This lesson concerns a 65-residue minibinder aimed at a DUF192 domain-containing protein from Heliomicrobium. Every structure and every binding effect described here is computed, not measured; the effects are plausible, but they remain predictions.

Target sequence: MLTPLYQLAIEPHGAAARLLLPVWVDLADSFWRRLRGLLDETVLPPDRGLLLTPCNQIHTVGMGFSIDALYLDGQGVIVDMDEALPPGRLGRRRSGAWSTLELAAGTASRLALQKGHRLRFTPA

Starting binder sequence: DEDTFSSKDERYRRVILMLAEAVFRRVEENGGSSEDLEKVRKVMKKIKSGEPITESDGKILFSVI

The predicted pose of the binder on its target:
């Protein structure tokens, strides 16, 4: 991963203020970038992520490490999660998701991210 | 960066074949149609024959699950 495009933030109800999180996110917005995903990586650092868009279903086939997957609707709201998804898995479709954020396994718990939270991607 | 995949074809082709095999098993597990199974089988044959893999092939794989 080269220079990340975004810093992750969480937005409280009412959009009063964004809380910046210590996670830097790269974007996979083409078919080949989404399919490649994290296949070229041997590890995903706890401060790095990959946003796949559009994407409502992921896989870990060919990967060597576990991830957290956060499924986001078109407004950036977490509609579902897979925590510590092991390698070699074909994920299930989440019809309510527009994009998927891949994080190092355990990051969602460490940052207390949960269903219903609204995420934002602030230019880094 | 659309050519990145072609420069690493052997590994990515192997991973895509593994993915297609997982998709085939998922379709069988879900009681999917013989038409859907044949779509996946055609993609698998294409990968095994060394033909270029296209975006349409990937879309087919995710369309049946």
């Amino acid at each position: 991963m080269l220079t990340p495009l975004y810093q992750l933030a969480i937005e409280p109800h009412g959009a009063a203020a964004r809380l910046l999180l210590p996670v830097w996110v790269d974007l996979a917005d083409s078919f080949w970038r989404r399919l490649r995903g994290l296949l070229d990586e041997t590890v995903l650092p706890p401060d790095r992520g990959l946003l796949l868009t559009p994407c409502n279903q992921i896989h870990t086939v060919g990967m060597g490490f576990s991830i957290d997957a956060l499924y986001l609707d078109g407004q950036g709201v977490i509609v579902d999660m897979d925590e510590a998804l092991p390698p070699g898995r074909l994920g299930r479709r989440r019809s309510g998701a527009w994009s998927t954020l891949e994080l190092a396994a355990g990051t969602a718990s460490r940052l207390a991210l949960q269903k219903g939270h609204r995420l934002r991607f602030t230019p880094a | 960066d659309e050519d990145t995949f072609s420069s690493k074809d052997e590994r990515y082709r192997r991973v895509i074949l593994m993915l297609a095999e997982a998709v085939f098993r998922r379709v069988e597990e879900n009681g999917g149609s013989s038409e859907d199974l044949e779509k996946v089988r055609k993609v698998m044959k294409k990968i095994k024959s060394g033909e270029p893999i296209t975006e349409s092939d990937g879309k087919i794989l995710f369309s049946v699950i």

In the starting model, the binder lays its helix 1 and helix 3, with the loops at both ends of the chain, across one face of the target. Binder F5 and I53 sit on target W32, and binder E55 lies against target F31. Along helix 1, binder I16 meets target L35, V15 reaches L39 and V61, and L19 covers H59 and V61. Binder R11 pairs with target D40, while Y12 rests on R36 and hydrogen-bonds to D40. At the far end, binder A22 and R26 meet target L90, F62 packs on Q57, and I65 touches both Q57 and L90. Each round below tests mutations on the template, meaning the best design so far.

Problem: I'd be much obliged if you could tell me whether F5L + L19I + F62I, in the N-terminal loop, helix 1 and helix 3, improves the predicted affinity of the starting design for the target.

Solution: No, predicted affinity drops. Binder L5 loses the hold F5 had on target W32, and I62 keeps its backbone hydrogen bond to R93 but no longer packs on Q57. I19 still covers H59 and V61. The likely reason is lost aromatic bulk at 5 and 62, though the round cannot separate them. The starting design stays the template.

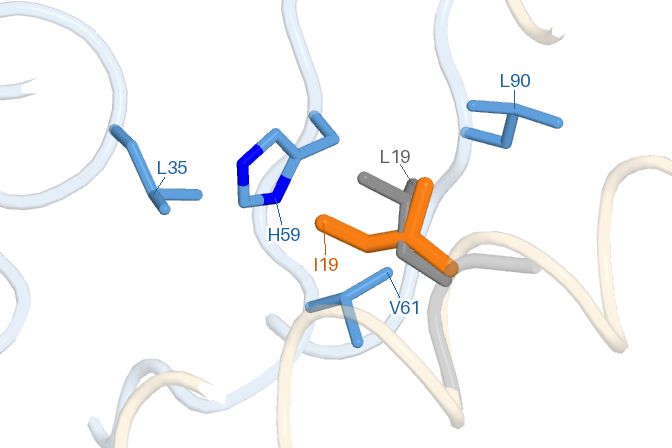
Close-up of L19I, with the old side chain gray, the new one orange, and target residues L35, H59, V61 and L90 blue. In every panel, a dashed line is a polar contact in that particular model; the text goes by what most predictions agree on, which may be fewer bonds.

Problem: State whether F5L + Y12L + L19I, again on the starting design, is favourable or unfavourable for binding.

Solution: Favourable, by a plain predicted margin. Binder L12 gives up Y12's hydrogen bond to target D40 but still packs on R36, and binder D9 gains a salt bridge with R36. This time L5 does stay on W32, and I19 keeps H59 and V61. F5L and L19I also appear in the losing round above, so the company they keep seems to matter; no single mutation earns the credit. All three are carried forward.

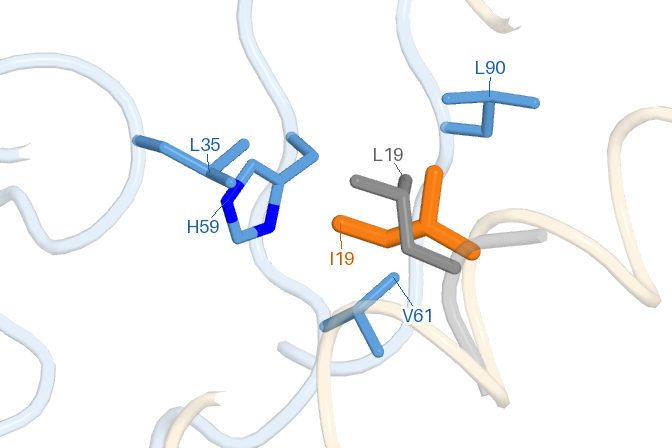
Close-up of L19I beside target residues H59, V61, L35 and L90.

Problem: What's the binding verdict on D3L + E55Y + I65L, placed in the N-terminal loop, helix 3 and the C-terminal end of the new template?

Solution: Unfavorable: far weaker predicted binding. In the template, the backbone of binder D3 hydrogen-bonds to target W32, E55 lies on F31, and I65 touches Q57 and L90. The model of the variant gives no trustworthy placement, so what replaces these contacts is unknown and the cause stays open. The template is unchanged.

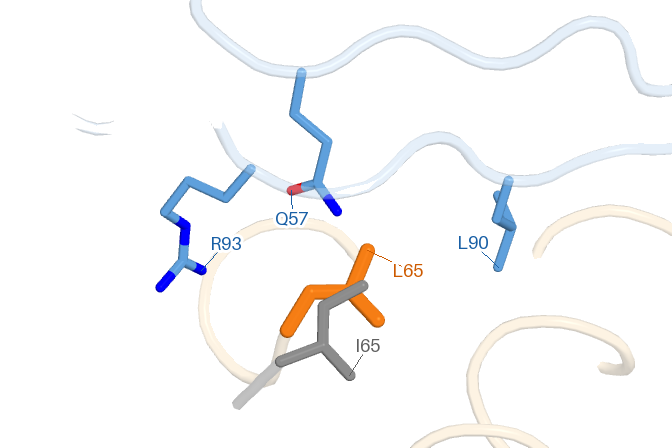
Close-up of I65L with target residues Q57, L90 and R93.

Problem: Indicate whether E55K, a single mutation in helix 3, raises, lowers, or preserves binding to the target.

Solution: Raises it, with a large predicted gain. Binder E55 touches only target F31; K55 lies on both F31 and W32. Binder D1 also gains contacts with S30 and the backbone of F31, while I16 and I53 let go of W32. A plausible reason is that lysine's long chain and positive charge suit aromatic rings better than glutamate's negative charge does. K55 joins the template.

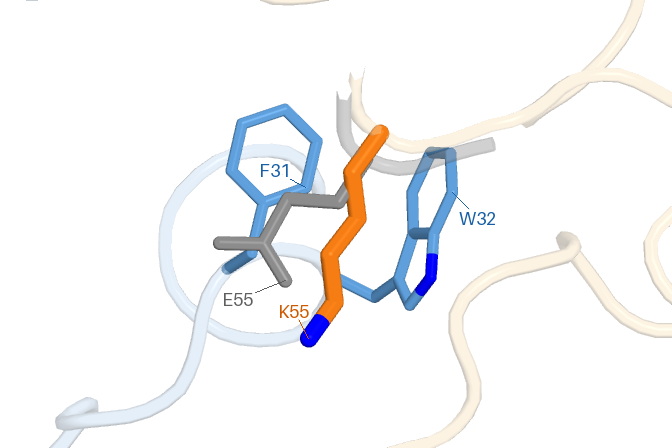
Close-up of E55K against target residues F31 and W32.

Problem: I'd be much obliged if you could tell me whether R11H + A22I + G58I + I65V, spread over helix 1, helix 3 and the C-terminal end, improves the predicted affinity of this binder for the target.

Solution: Yes, predicted affinity improves, plainly. Binder I58 now packs on target F31, W32 and L35, where G58 has almost no contact. I22 stays on L90 with a larger side chain. There are costs: H11 keeps L39 but loses R11's hydrogen bonds to the backbone of L39 and G62, and V65 has only slight contact where I65 packs on L90 and bonds to R93. Added greasy surface probably outweighs these losses, but the four mutations are not separated. All are carried forward.

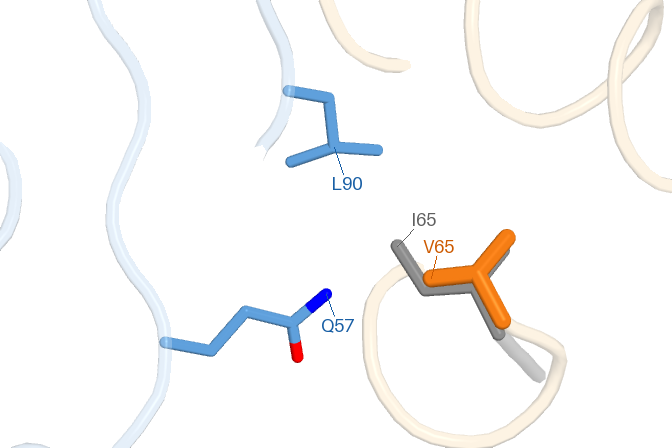
Close-up of I65V with target residues Q57 and L90.

Problem: State whether I58E, alone in helix 3 of this template, is favourable or unfavourable for binding.

Solution: Unfavourable, and by a large predicted margin. Binder E58 gains a salt bridge with target R34 but keeps only F31 of the three residues I58 covers, losing W32 and L35. Binder D1 also loses its contacts with S30 and F31. Most likely a charged side chain is a poor fit for so greasy a patch, and one salt bridge doesn't make up for it. I58 stays.

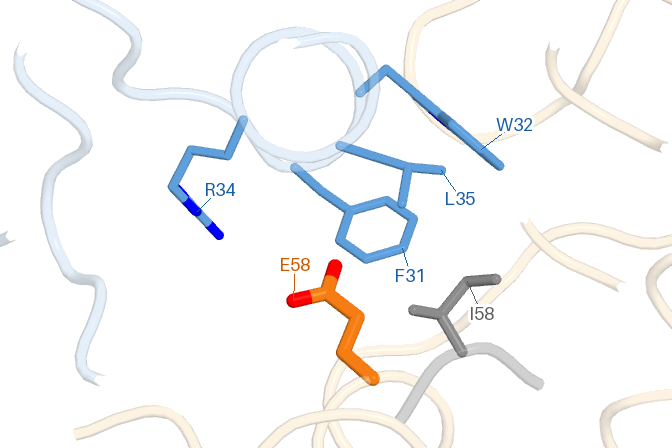
Close-up of I58E with target residues F31, W32, R34 and L35.

Problem: What's the binding verdict on L5D + V15A + F62Y, in the N-terminal loop, helix 1 and helix 3?

Solution: Unfavorable: far weaker predicted binding. Binder D5 still touches target W32, but A15 keeps L39 and loses V61, while Y62 keeps Q57, L90 and its backbone bond to R93 but loses L35. Binder D1 again comes away from S30 and F31. Each mutation makes its side chain smaller or more polar, which probably hurts here, though their shares are unknown. The template stands.

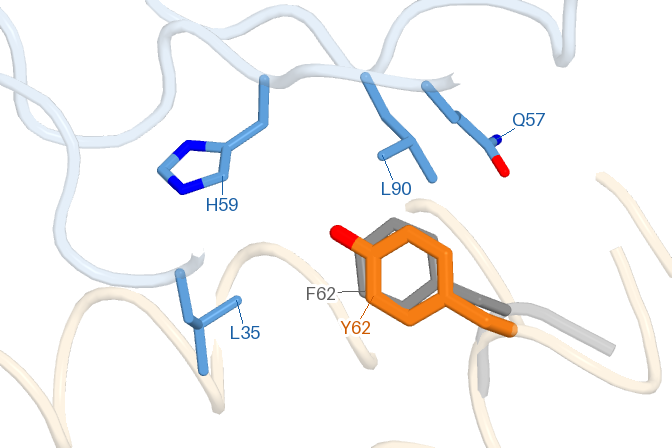
Close-up of F62Y with target residues L35, Q57, H59 and L90.

Problem: Indicate whether D3V + M18V + V23Y + K55W, covering the N-terminal loop, helix 1 and helix 3, raises, lowers, or preserves binding to the target.

Solution: Lowers it, with a large predicted loss. In the template, binder M18 packs on target V61 and K55 on F31 and W32, while D3 and V23 do little. The variant's pose is too uncertain to read, so the contacts cannot say which mutation does the harm. The template is kept.

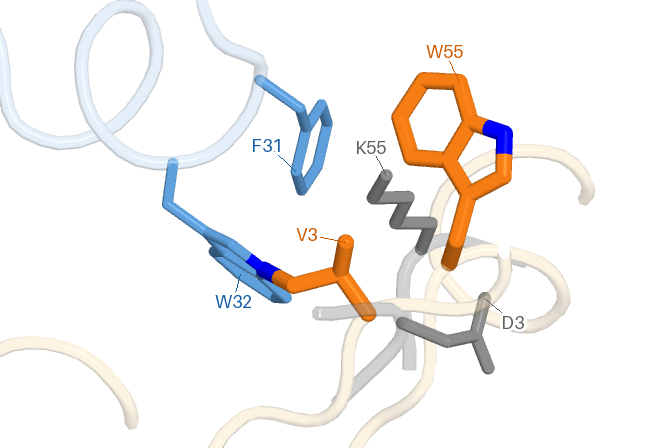
Close-up of K55W and D3V with target residues F31 and W32.

Problem: I'd be much obliged if you could tell me whether E2K + L5I + R26S + I58V, in the N-terminal loop and both helices, improves the predicted affinity of this binder for the target.

Solution: No, predicted affinity drops, plainly. Binder I5 and V58 keep their template contacts, and K2 keeps its backbone hydrogen bond to target W32. The clear change is at 26: R26 hydrogen-bonds to the backbone of L90 and packs on L90 and R92, whereas S26 holds nothing. Serine is probably too short to reach, but the round doesn't isolate it. None of the four is kept.

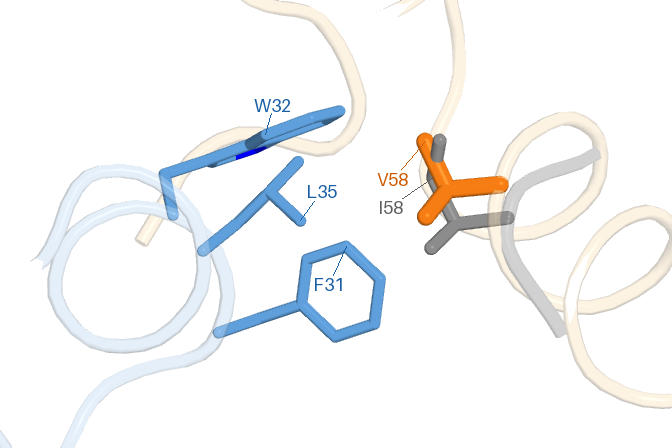
Close-up of I58V with target residues F31, W32 and L35.

Problem: State whether D3H + L5Q + F62L, at the N-terminal loop and helix 3, is favourable or unfavourable for binding.

Solution: Unfavourable, by a large predicted margin. Binder Q5 loses target W32, and L62 keeps only its backbone bond to R93, giving up L35, Q57 and L90. D1 lets go of S30 and F31 as well. Polar glutamine likely suits W32 less than leucine does, and leucine lacks phenylalanine's ring at 62; the two effects are mixed. The template is unchanged.

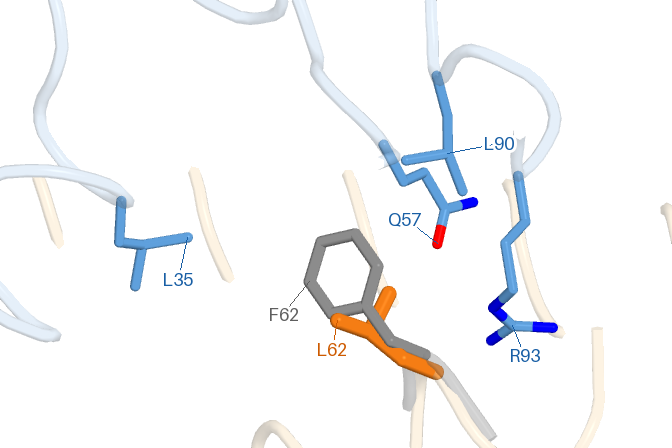
Close-up of F62L with target residues L35, Q57, L90 and R93.

Problem: What's the binding verdict on E2L, a lone mutation in the N-terminal loop?

Solution: Indifferent: no real change in predicted binding. Binder residue 2 hydrogen-bonds to target W32 through its backbone, and L2 does the same as E2. The side chain therefore seems to matter little. E2 remains in the template.

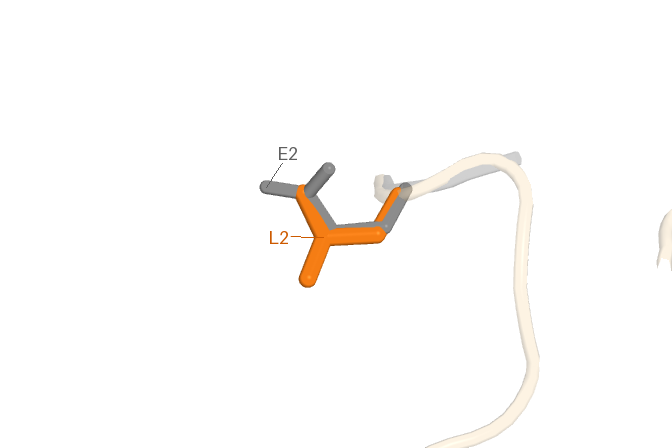
Close-up of E2L, where no target residue is close enough to be drawn.

Problem: Indicate whether L12K + I22E + V65L, in helix 1 and at the C-terminal end, raises, lowers, or preserves binding to the target.

Solution: Lowers it, with a large predicted loss. Binder L12 packs on target L35 and R36 in the template, and I22 packs on L90. The variant has no dependable pose, but K12 would bring positive charge towards R36, and E22 would set a charge where a greasy side chain meets L90. Either could contribute. The template stays.

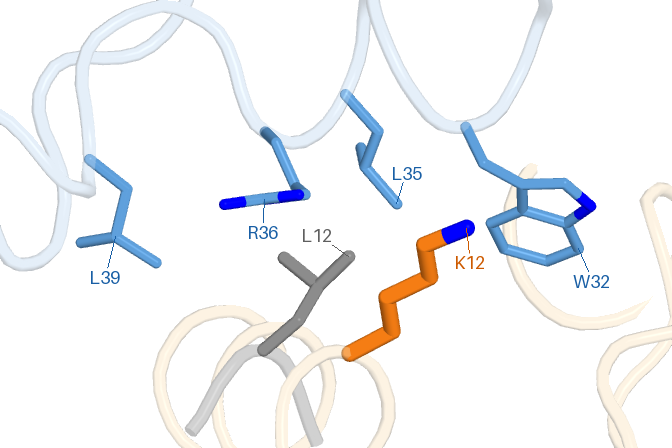
Close-up of L12K with target residues W32, L35, R36 and L39.

Problem: I'd be much obliged if you could tell me whether M18I + R26M + I58N + F62D, in helix 1 and helix 3, improves the predicted affinity of this binder for the target.

Solution: No, predicted affinity drops sharply. The template contacts at stake are broad: binder M18 on target V61, R26 on L90 and R92, I58 on F31, W32 and L35, and F62 on L35, Q57 and L90. No reliable variant pose shows what survives. Polar N58 and charged D62 are reasonable suspects, but unproven. The template holds.

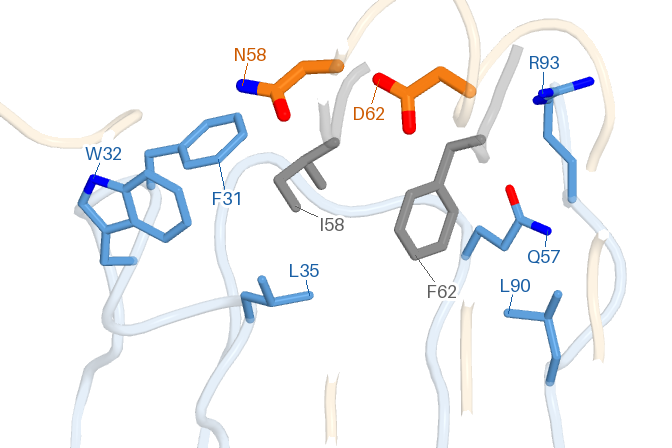
Close-up of F62D and I58N, the variant laid onto the earlier design's pose, with target residues F31, W32, L35, Q57, L90 and R93.

Problem: State whether D1E + L5I + L12R + S63D, in the N-terminal loop and both helices, is favourable or unfavourable for binding.

Solution: Unfavourable, by a large predicted margin. Binder R12 loses its packing on target L35 and R36 and sits near R36 with the same charge, a likely source of trouble. The D9 salt bridge with R36 disappears, and E1 loses D1's contacts with S30 and F31. I5 still packs on W32, and D63 gains a backbone hydrogen bond to R93, without rescuing the design. Nothing is carried forward.

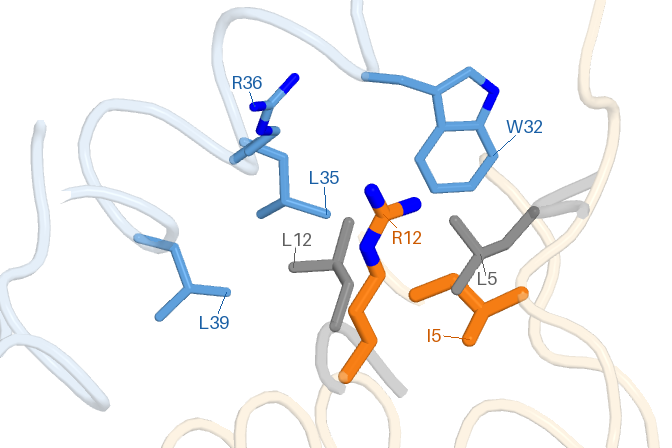
Close-up of L12R and L5I with target residues W32, L35, R36 and L39.

Problem: What's the binding verdict on D1W + D3K + I16E + R26L, in the N-terminal loop and helix 1?

Solution: Unfavorable: far weaker predicted binding. In the template, binder D1 holds target S30 and F31, I16 packs on L35, and R26 bonds to the backbone of L90. The variant's placement is too doubtful to interpret. Putting the charge of E16 against L35 is one plausible fault among four mutations. The template remains.

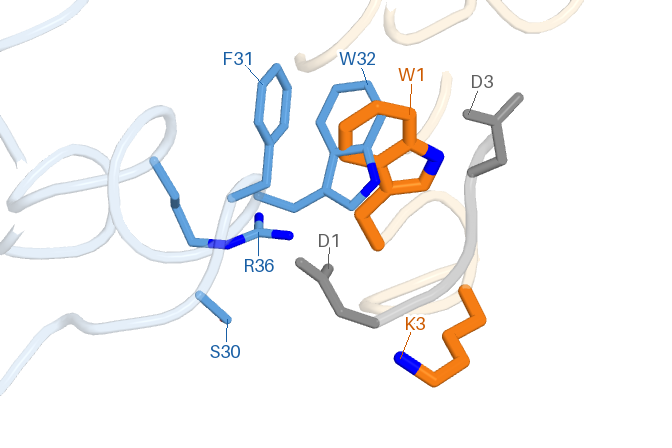
Close-up of D1W and D3K, the variant laid onto the earlier design's pose, with target residues S30, F31, W32 and R36.

Problem: Indicate whether L12N, a single mutation in helix 1, raises, lowers, or preserves binding to the target.

Solution: Lowers it, with a large predicted loss. Binder N12 has only slight contact with target R36 and L39, where L12 packs on L35 and R36. The D9 salt bridge with R36 and D1's packing on S30 and F31 go too. Asparagine is probably too polar for this spot. L12 stays.

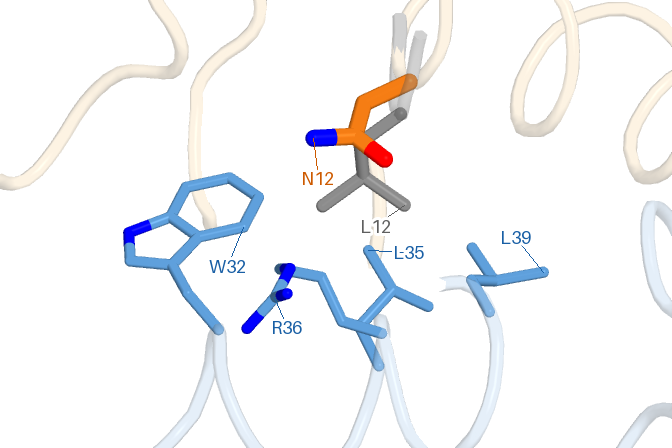
Close-up of L12N with target residues W32, L35, R36 and L39.

The overall best is therefore the template set by R11H + A22I + G58I + I65V, built on F5L + Y12L + L19I and E55K. It is predicted to bind far better than the starting design.

Final binder sequence: DEDTLSSKDEHLRRVILMIAEIVFRRVEENGGSSEDLEKVRKVMKKIKSGEPITKSDIKILFSVV

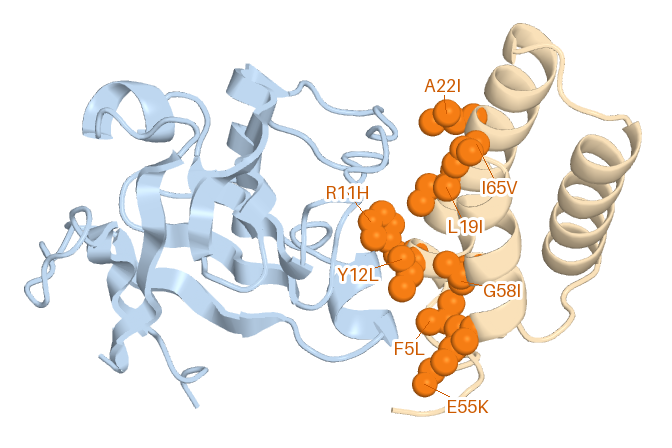
The whole final complex, target pale blue and binder pale orange, with the side chains that differ from the start as orange spheres.

What does this target want from a binder? The predictions favor a greasy side chain at binder 58, facing target F31, W32 and L35: isoleucine works, and glutamate alone is costly. Beside it, lysine at 55 is clearly favored over glutamate. At 12, leucine suits L35 and R36; asparagine alone fails, and lysine and arginine appear only in losing groups.

Other lessons are less certain because mutations came together. Keeping phenylalanine at 62 and arginine at 26 looks wise, since every round that replaces either one loses. Leucine at 5 serves W32 in the best design, while aspartate and glutamine there belong to heavy losses. Isoleucine at 22 suits L90, and D1 and D9 are worth keeping for their contacts with S30, F31 and R36. Position 2 tolerates leucine, as its backbone makes the contact. Above all, avoid placing charged or polar side chains against the greasy patch, or extra positive charge beside R36.